# Fitting an antibody to a D-proline reductase

A lone tryptophan, the only one in our target sequence, lies on a strand among proline-rich loops, acidic side chains and arginines. This is our site on D-proline reductase (dithiol) from Cystobacterineae, and our binder is an antibody Fv. Nothing here is measured in a laboratory: structures and outcomes alike are computed.

The target, possibly one domain of the protein: MADDAAPKPLELSRYCVPFTPFAGKLEEATLCLVSTAAVRLASDPPFDTGGDTTWRAIPGDAEAKDLRYDDAHYDHACVDADLNCVFPIDRVRELARDGRVGGLTARHFSLGYSQALRELRERTIPALVREIDRERPGAVLLTGG

The starting Fv: VH: QVQLQESGPGLVAPSQSLSITCTVSGFSPPSYIVNWVRQPPGKGLEWLGMIWQDGDTAYNSALKSRLSISKDNSKSQVFLKMNSLHTDDTARYYCARTEQQNEEYWGQGTTLTVSS VL: DIVLTQSPASLSASVGETVTITCRASGNILKVLAWYQQKQGKSPQLLVYYADLLADGVPSRFSGSGSGTQYSLKINSLQPEDFGSYYCQHQFNFPLTFGGGTKLEIK

The predicted pose of the binder on its target:
Amino acid sequence: MADDAAPKPLELSRYCVPFTPFAGKLEEATLCLVSTAAVRLASDPPFDTGGDTTWRAIPGDAEAKDLRYDDAHYDHACVDADLNCVFPIDRVRELARDGRVGGLTARHFSLGYSQALRELRERTIPALVREIDRERPGAVLLTGG
Amino acid sequence: QVQLQESGPGLVAPSQSLSITCTVSGFSPPSYIVNWVRQPPGKGLEWLGMIWQDGDTAYNSALKSRLSISKDNSKSQVFLKMNSLHTDDTARYYCARTEQQNEEYWGQGTTLTVSS
Amino acid sequence: DIVLTQSPASLSASVGETVTITCRASGNILKVLAWYQQKQGKSPQLLVYYADLLADGVPSRFSGSGSGTQYSLKINSLQPEDFGSYYCQHQFNFPLTFGGGTKLEIK
């Protein structure tokens, strides 16, 4: 399951998070993508770029034209050119087509940016884990913005 | 918990204007939208429009020329304004707030009657 | 604009029966569809989000299903409190249209 709520202080980078080692066969696992890059559907409530402890579900079949991102705190140059830099949905679809993963879940997820670590740990992440669990993934891919 | 309450004039003459206020109370996260929905007597729900927390809006295209949605964050209020009223605008008007995809709150609605 | 066509428009059923209400979208809405229950004189209440996920507190006799353009709400073992109207709504893109509704009468 997603154990990404409590990075160690000495490993402070936006991509340094705890993880659970994967013991199964990836080619048999259904993959769920989880990003911190504030990705959403165009019609979803925007993330508050000054801090947001909420999450959004992303339809697994969504195309780039259906998606927005609410930027405050990550490198725009890569994202402006290709959303896959922070939300590699096309790359994981390619992996599934090629048989490198067993499939993709019906929903993927995104968090916004927040420094409210207590709220994230005590409320947001437990609620998000429950939503991810409804997808029954074999593996979770964590990405950052 | 979040509560919403609509208030409006109740009865209005044709060709006049409507203003309905949605007052939001209770704690909520900073990310949200407020939708306006109406329901004519004995009929179904019709989406009118919405406002994001930053003040951007979207409207039902059939009503867009007559609608305006705005808000006053200092009073936790959202306003629906409609011009050039017709008797067909008689309905119960609701505001509804969405904070996350699985959390949605509705007001009790307020009835508008447009009658000469 | 995406149009949602609900059927049937009205339905009578007995307590204990199982009923299914359908919602057809004029374009793909990627499962971004909600179902609402509205009891007479009351505000709508969310039953299902994302086509098949039950909102908190909703009895397990309700279930949603579907993808693409075809969606359903199923109510197993009808109870007297299930009487009322049911609406689908999509939230994929603007406008956020509702279906025409289904009035469920318990007989």
């Amino acid at each position: 399951m997603a154990d990404d709520a409590a990075p160690k202080p000495l490993e402070l980078s936006r991509y340094c998070v705890p993880f659970t080692p994967f013991a199964g066969k990836l080619e048999e696992a259904t993959l769920c993508l989880v990003s911190t890059a504030a990705v959403r559907l165009a019609s979803d409530p925007p993330f508050d770029t000054g801090g947001d402890t909420t999450w959004r579900a992303i339809p697994g079949d969504a195309e780039a034209k259906d998606l927005r991102y609410d930027d405050a705190h990550y490198d725009h140059a890569c994202v402006d050119a290709d959303l896959n830099c922070v939300f590699p949905i096309d790359r994981v679809r390619e992996l599934a087509r090629d048989g490198r993963v067993g499939g993709l879940t019906a929903r993927h997820f995104s968090l916004g940016y927040s420094q409210a670590l207590r709220e994230l740990r005590e409320r947001t992440i437990p609620a998000l884990v429950r939503e991810i669990d409804r997808e029954r993934p074999g593996a979770v891919l964590l990405t950052g913005g | 918990q979040v509560q919403l309450q609509e208030s409006g004039p109740g009865l209005v003459a044709p060709s006049q204007s409507l203003s309905i206020t949605c007052t939001v109370s209770g704690f909520s996260p900073p990310s949200y939208i407020v939708n306006w929905v109406r329901q004519p007597p004995g009929k179904g729900l019709e989406w009118l429009g919405m406002i994001w927390q930053d003040g951007d809006t979207a409207y039902n295209s059939a009503l867009k020329s007559r609608l305006s949605i705005s808000k006053d964050n200092s009073k936790s209020q959202v306003f629906l304004k409609m011009n050039s009223l017709h008797t067909d605008d008689t309905a119960r008007y609701y505001c509804a707030r969405t904070e996350q995809q699985n959390e949605e709150y509705w007001g009790q609605g307020t009835t508008l009657t447009v009658s000469s | 604009d995406i149009v949602l066509t609900q059927s049937p428009a009205s339905l009578s059923a007995s307590v204990g029966e199982t009923v299914t209400i359908t919602c057809r979208a004029s374009g793909n809405i990627l499962k971004v569809l909600a179902w609402y229950q509205q009891k007479q004189g009351k505000s709508p209440q969310l039953l299902v989000y994302y086509a098949d996920l039950l909102a908190d507190g909703v009895p397990s006799r309700f279930s949603g299903s579907g993808s693409g353009t075809q969606y359903s709400l199923k109510i197993n073992s009808l109870q007297p409190e299930d009487f009322g109207s049911y609406y689908c709504q999509h939230q994929f893109n603007f406008p956020l249209t509702f279906g025409g509704g289904t009035k469920l009468e318990i007989k």

Binder residues are marked HC for the heavy chain or LC for the light chain, and unmarked residues belong to the target. Numbering runs sequentially along each chain.

## 1. LC Y50->L

We begin in CDR-L2, where LC Y50 rests against P59 and R107 and hydrogen-bonds to the A106 backbone. Introduced into the binder, LC Y50->L compromises predicted affinity, so the start remains the current lead. Leucine touches A57 instead, and probably cannot cover the proline and arginine as a flat ring does.

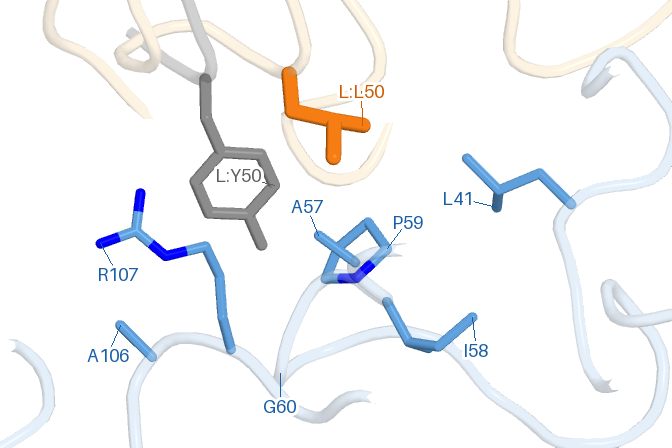
LC Y50->L near P59, A106 and R107, with the old side chain gray, the new one orange and target residues blue. In every panel, a dashed line is a polar contact in that particular model; the text counts only contacts that most of the models share.

## 2. LC L96->I

LC L96, in CDR-L3, only grazes S43. Computed for LC L96->I: essentially unaltered binding, and we keep the current lead. Isoleucine makes no lasting contact, which suggests little rides on this peripheral touch.

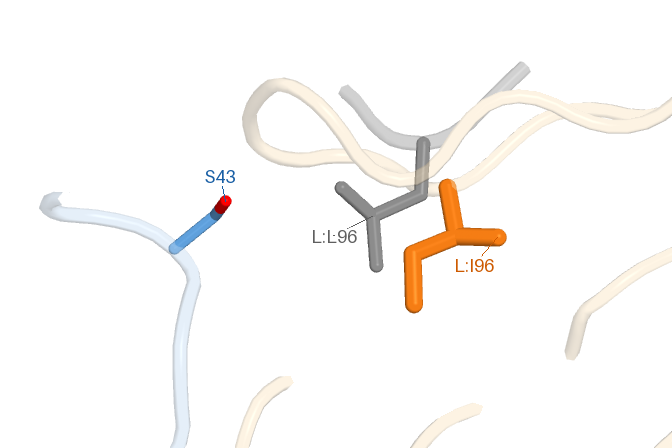
LC L96->I beside S43.

## 3. LC L53->V and LC F92->I

LC L53, in CDR-L2, leans on R107 and R134. LC F92, in CDR-L3, covers L41 and D66, and its backbone hydrogen-bonds to S43. With both replaced, binding is expected to fall sharply, and we drop the pair. No reliable bound arrangement emerges. Smaller side chains may leave both patches underfilled, but we cannot apportion the blame.

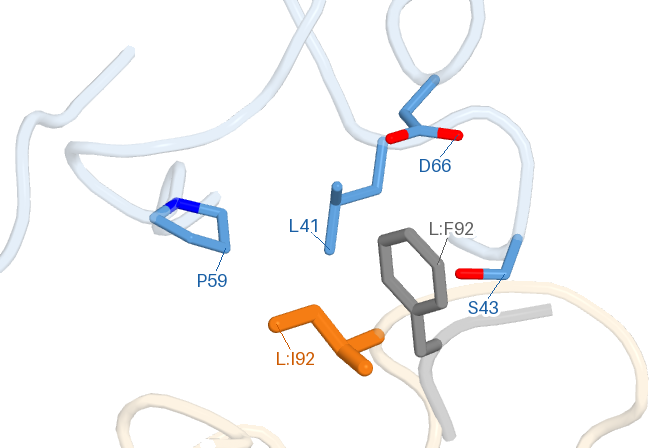
LC F92->I with L41, S43, P59 and D66.

## 4. HC D54->Y

In CDR-H2, HC D54 has no stable partner. HC D54->Y improves predicted affinity, and this variant becomes the current lead. The tyrosine lies against D48, and LC Y49 gains packing on E131, although hydrogen bonds to D44 and D52 disappear. Plausibly, a neutral ring adds contact while removing a negative charge near an acidic loop.

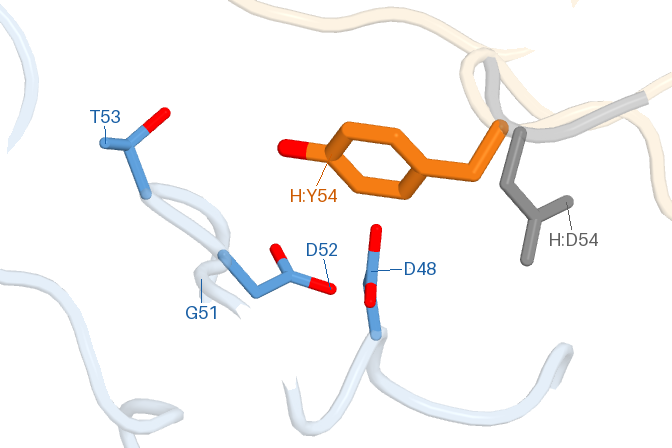
HC D54->Y near D48 and D52, with the old binder laid onto the new pose.

## 5. HC W52->E and HC D56->M

Staying in CDR-H2, HC W52 sits against P45, while HC D56 just brushes P46. Computed for this pair of replacements: about the same binding, so neither is kept. The binder shifts, with the glutamate against P46 and the methionine unengaged. New hydrogen bonds from HC S31 and HC Q53 to the P46 backbone may offset losses such as HC Y54's contact with D48.

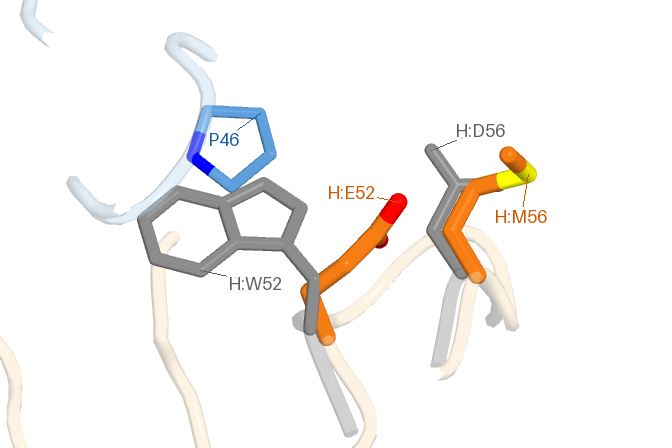
HC W52->E and HC D56->M near P46, with the old binder laid onto the new pose.

## 6. LC L30->K

LC L30, in CDR-L1, touches P59 and A62. With LC L30->K, binding is expected to stay level with the current lead, which we retain. Lysine preserves that packing, hydrogen-bonds to the D61 backbone and forms a salt bridge with E63. Why no gain? Perhaps stripping water from these charges costs as much as pairing them returns.

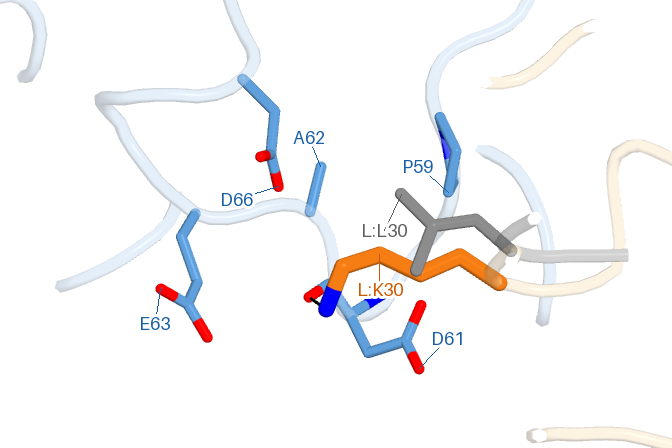
LC L30->K with P59, D61, A62, E63 and D66.

## 7. HC Q100->L

Now to that tryptophan. HC Q100, in CDR-H3, lies against T54 and W55 and hydrogen-bonds to the W55 backbone. Introduced here, HC Q100->L conserves predicted affinity, and the current lead stands. Leucine only skims W55, while LC Y50 moves from P59 and A106 to A57. The glutamine's hydrogen bond appears dispensable.

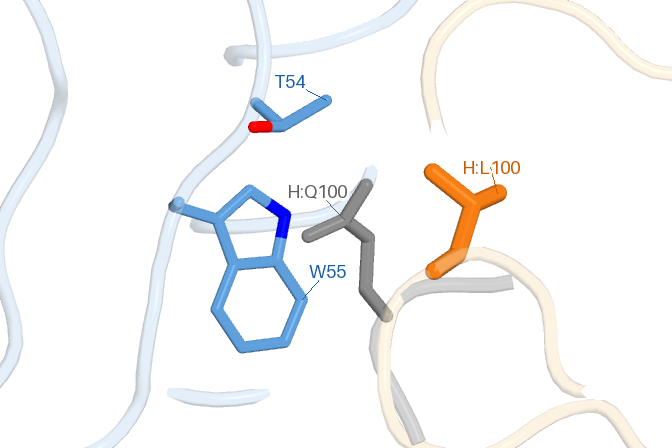
HC Q100->L beside T54 and W55.

## 8. HC W52->F and LC Y50->T

This round alters the CDR-H2 ring on P45 and the CDR-L2 ring touching P59, A106 and R107. Computed for the pair: much weaker binding, so both are discarded. The complex has no trustworthy pose. Round 1 makes the loss of the tyrosine a suspect, but neither replacement is tested alone.

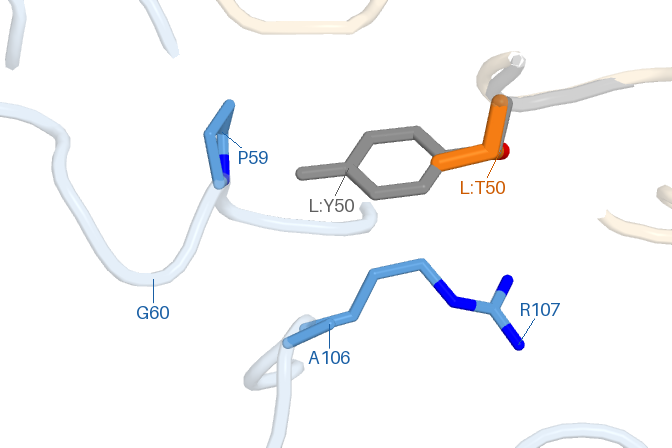
LC Y50->T near P59, A106 and R107, with the variant laid onto the earlier design's pose.

## 9. LC Y50->V

Here LC Y50 changes alone, from the same seat against P59, A106 and R107. With LC Y50->V, binding is expected to decrease, and tyrosine stays. Valine still meets R107 but loses the other partners. Like leucine, it suggests that hydrophobicity cannot substitute for a broad aromatic face here.

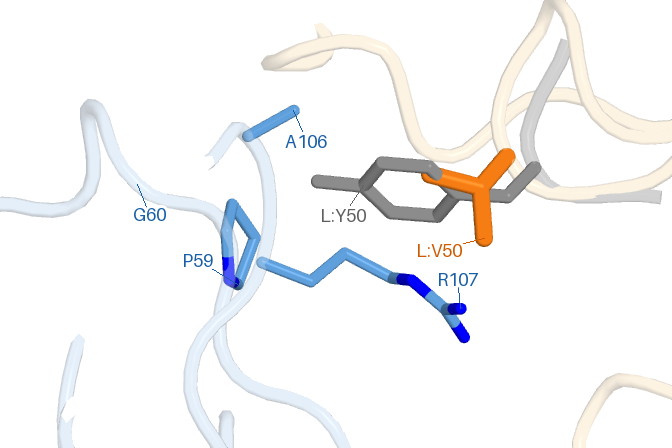
LC Y50->V with P59, G60, A106 and R107.

## 10. LC Y49->W

Next door, the framework residue LC Y49 hydrogen-bonds to E131 and R134 on a helix, and also rests on E131. LC Y49->W severely compromises predicted affinity and is set aside. Tryptophan finds no steady partner, the binder shifts, and HC N102 loses its own bond to E131. The bulkier ring, lacking a hydroxyl, probably disrupts this polar network.

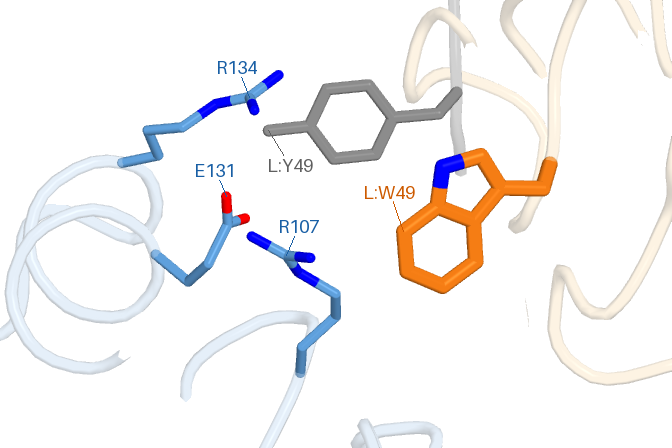
LC Y49->W with R107, E131 and R134.

## 11. HC I33->W and LC L30->K

HC I33, in CDR-H1, touches P45, and LC L30 touches P59 and A62. Computed for the two replacements together: tighter binding, and both enter the current lead. The tryptophan lies on P45, while the lysine bonds to the D61 backbone and pairs with E63 and D66. Since lysine alone was neutral in round 6, the gain likely comes from the broad ring against proline, or from the combination.

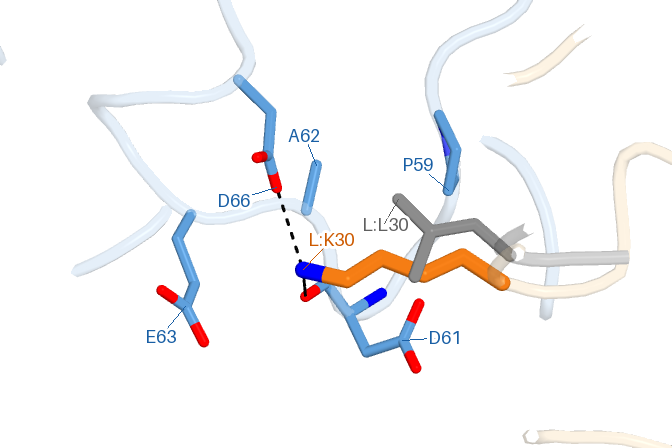
LC L30->K with P59, D61, A62, E63 and D66.

## 12. LC Q91->P

In CDR-L3, LC Q91 hydrogen-bonds to S43 through its backbone. With LC Q91->P, binding is expected to decrease, so we keep glutamine. That bond goes, as do LC F92's contact with L41 and LC K30's salt bridge to E63. Proline's rigid backbone probably reshapes the loop and disturbs its neighbours.

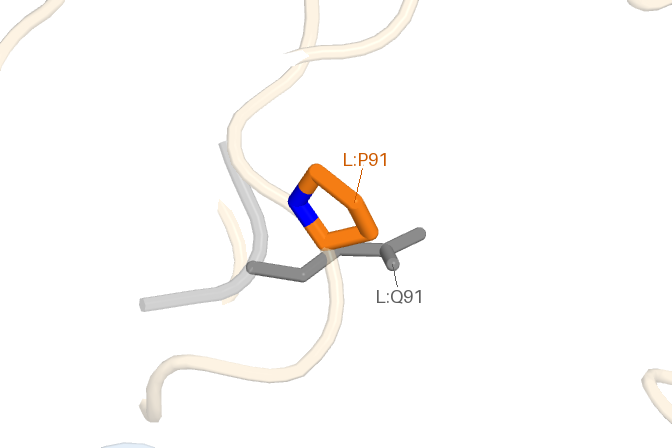
LC Q91->P, with the old binder laid onto the new pose.

## 13. HC W52->D and HC Y54->E

In CDR-H2, HC W52 now spans D44, P45 and P46, and HC Y54 covers D48. Introduced together, these replacements compromise predicted affinity, and the current lead holds. The aspartate touches only P46, and the glutamate has no stable contact. Lost packing and repulsion from the acidic loop may both contribute, though round 5 shows that an acid at HC position 52 can be tolerated.

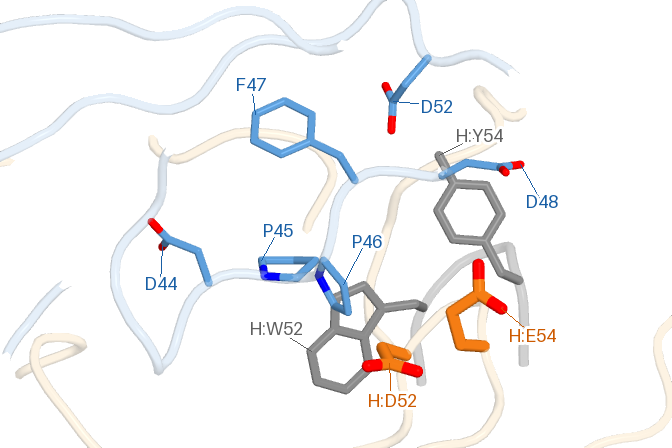
HC W52->D and HC Y54->E near D44, P45, P46 and D48.

## 14. HC F27->L

HC F27, in CDR-H1, rests against R123 on a helix. Computed for HC F27->L: practically unchanged binding, and phenylalanine stays. Leucine loses the contact, so it probably contributes little.

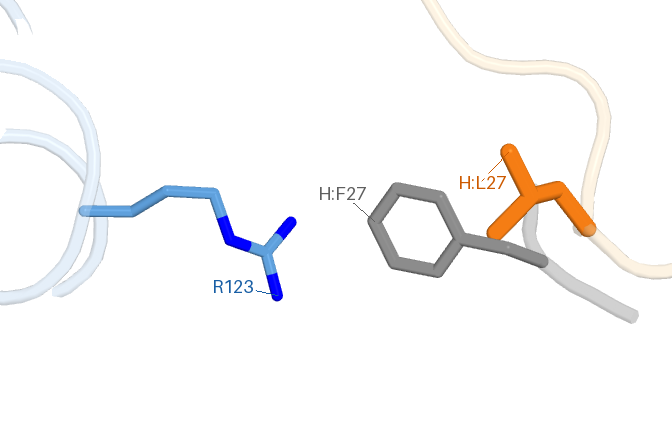
HC F27->L beside R123.

## What this target wants

The best design comes from round 11 and carries HC I33->W, HC D54->Y and LC L30->K. It is predicted to bind far better than the start, with a confidently modelled interface.

Its sequence: VH: QVQLQESGPGLVAPSQSLSITCTVSGFSPPSYWVNWVRQPPGKGLEWLGMIWQYGDTAYNSALKSRLSISKDNSKSQVFLKMNSLHTDDTARYYCARTEQQNEEYWGQGTTLTVSS VL: DIVLTQSPASLSASVGETVTITCRASGNIKKVLAWYQQKQGKSPQLLVYYADLLADGVPSRFSGSGSGTQYSLKINSLQPEDFGSYYCQHQFNFPLTFGGGTKLEIK

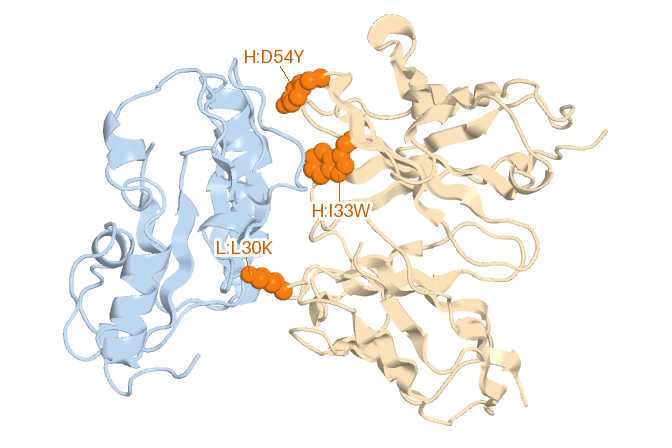
The final complex, with the target pale blue, the binder pale orange and side chains that differ from the start as orange spheres.

The predictions favor aromatic faces along the loop from D44 to D48: tyrosine at HC 54 and, less cleanly established, tryptophan at HC 33, with HC W52 alongside. They favor tyrosine at LC 49 for hydrogen bonds to E131 and R134, and at LC 50 for covering R107. Lysine at LC 30 complements E63 and D66, though it brings no predicted gain alone. CDR-L3 should keep its backbone bonds to S43, while HC 27, HC 100 and LC 96 tolerate the aliphatic replacements tried.

The predictions argue against smaller nonaromatic side chains at LC 50, tryptophan at LC 49, proline at LC 91, shrinking LC L53 and LC F92 together, and placing acids at both HC 52 and HC 54.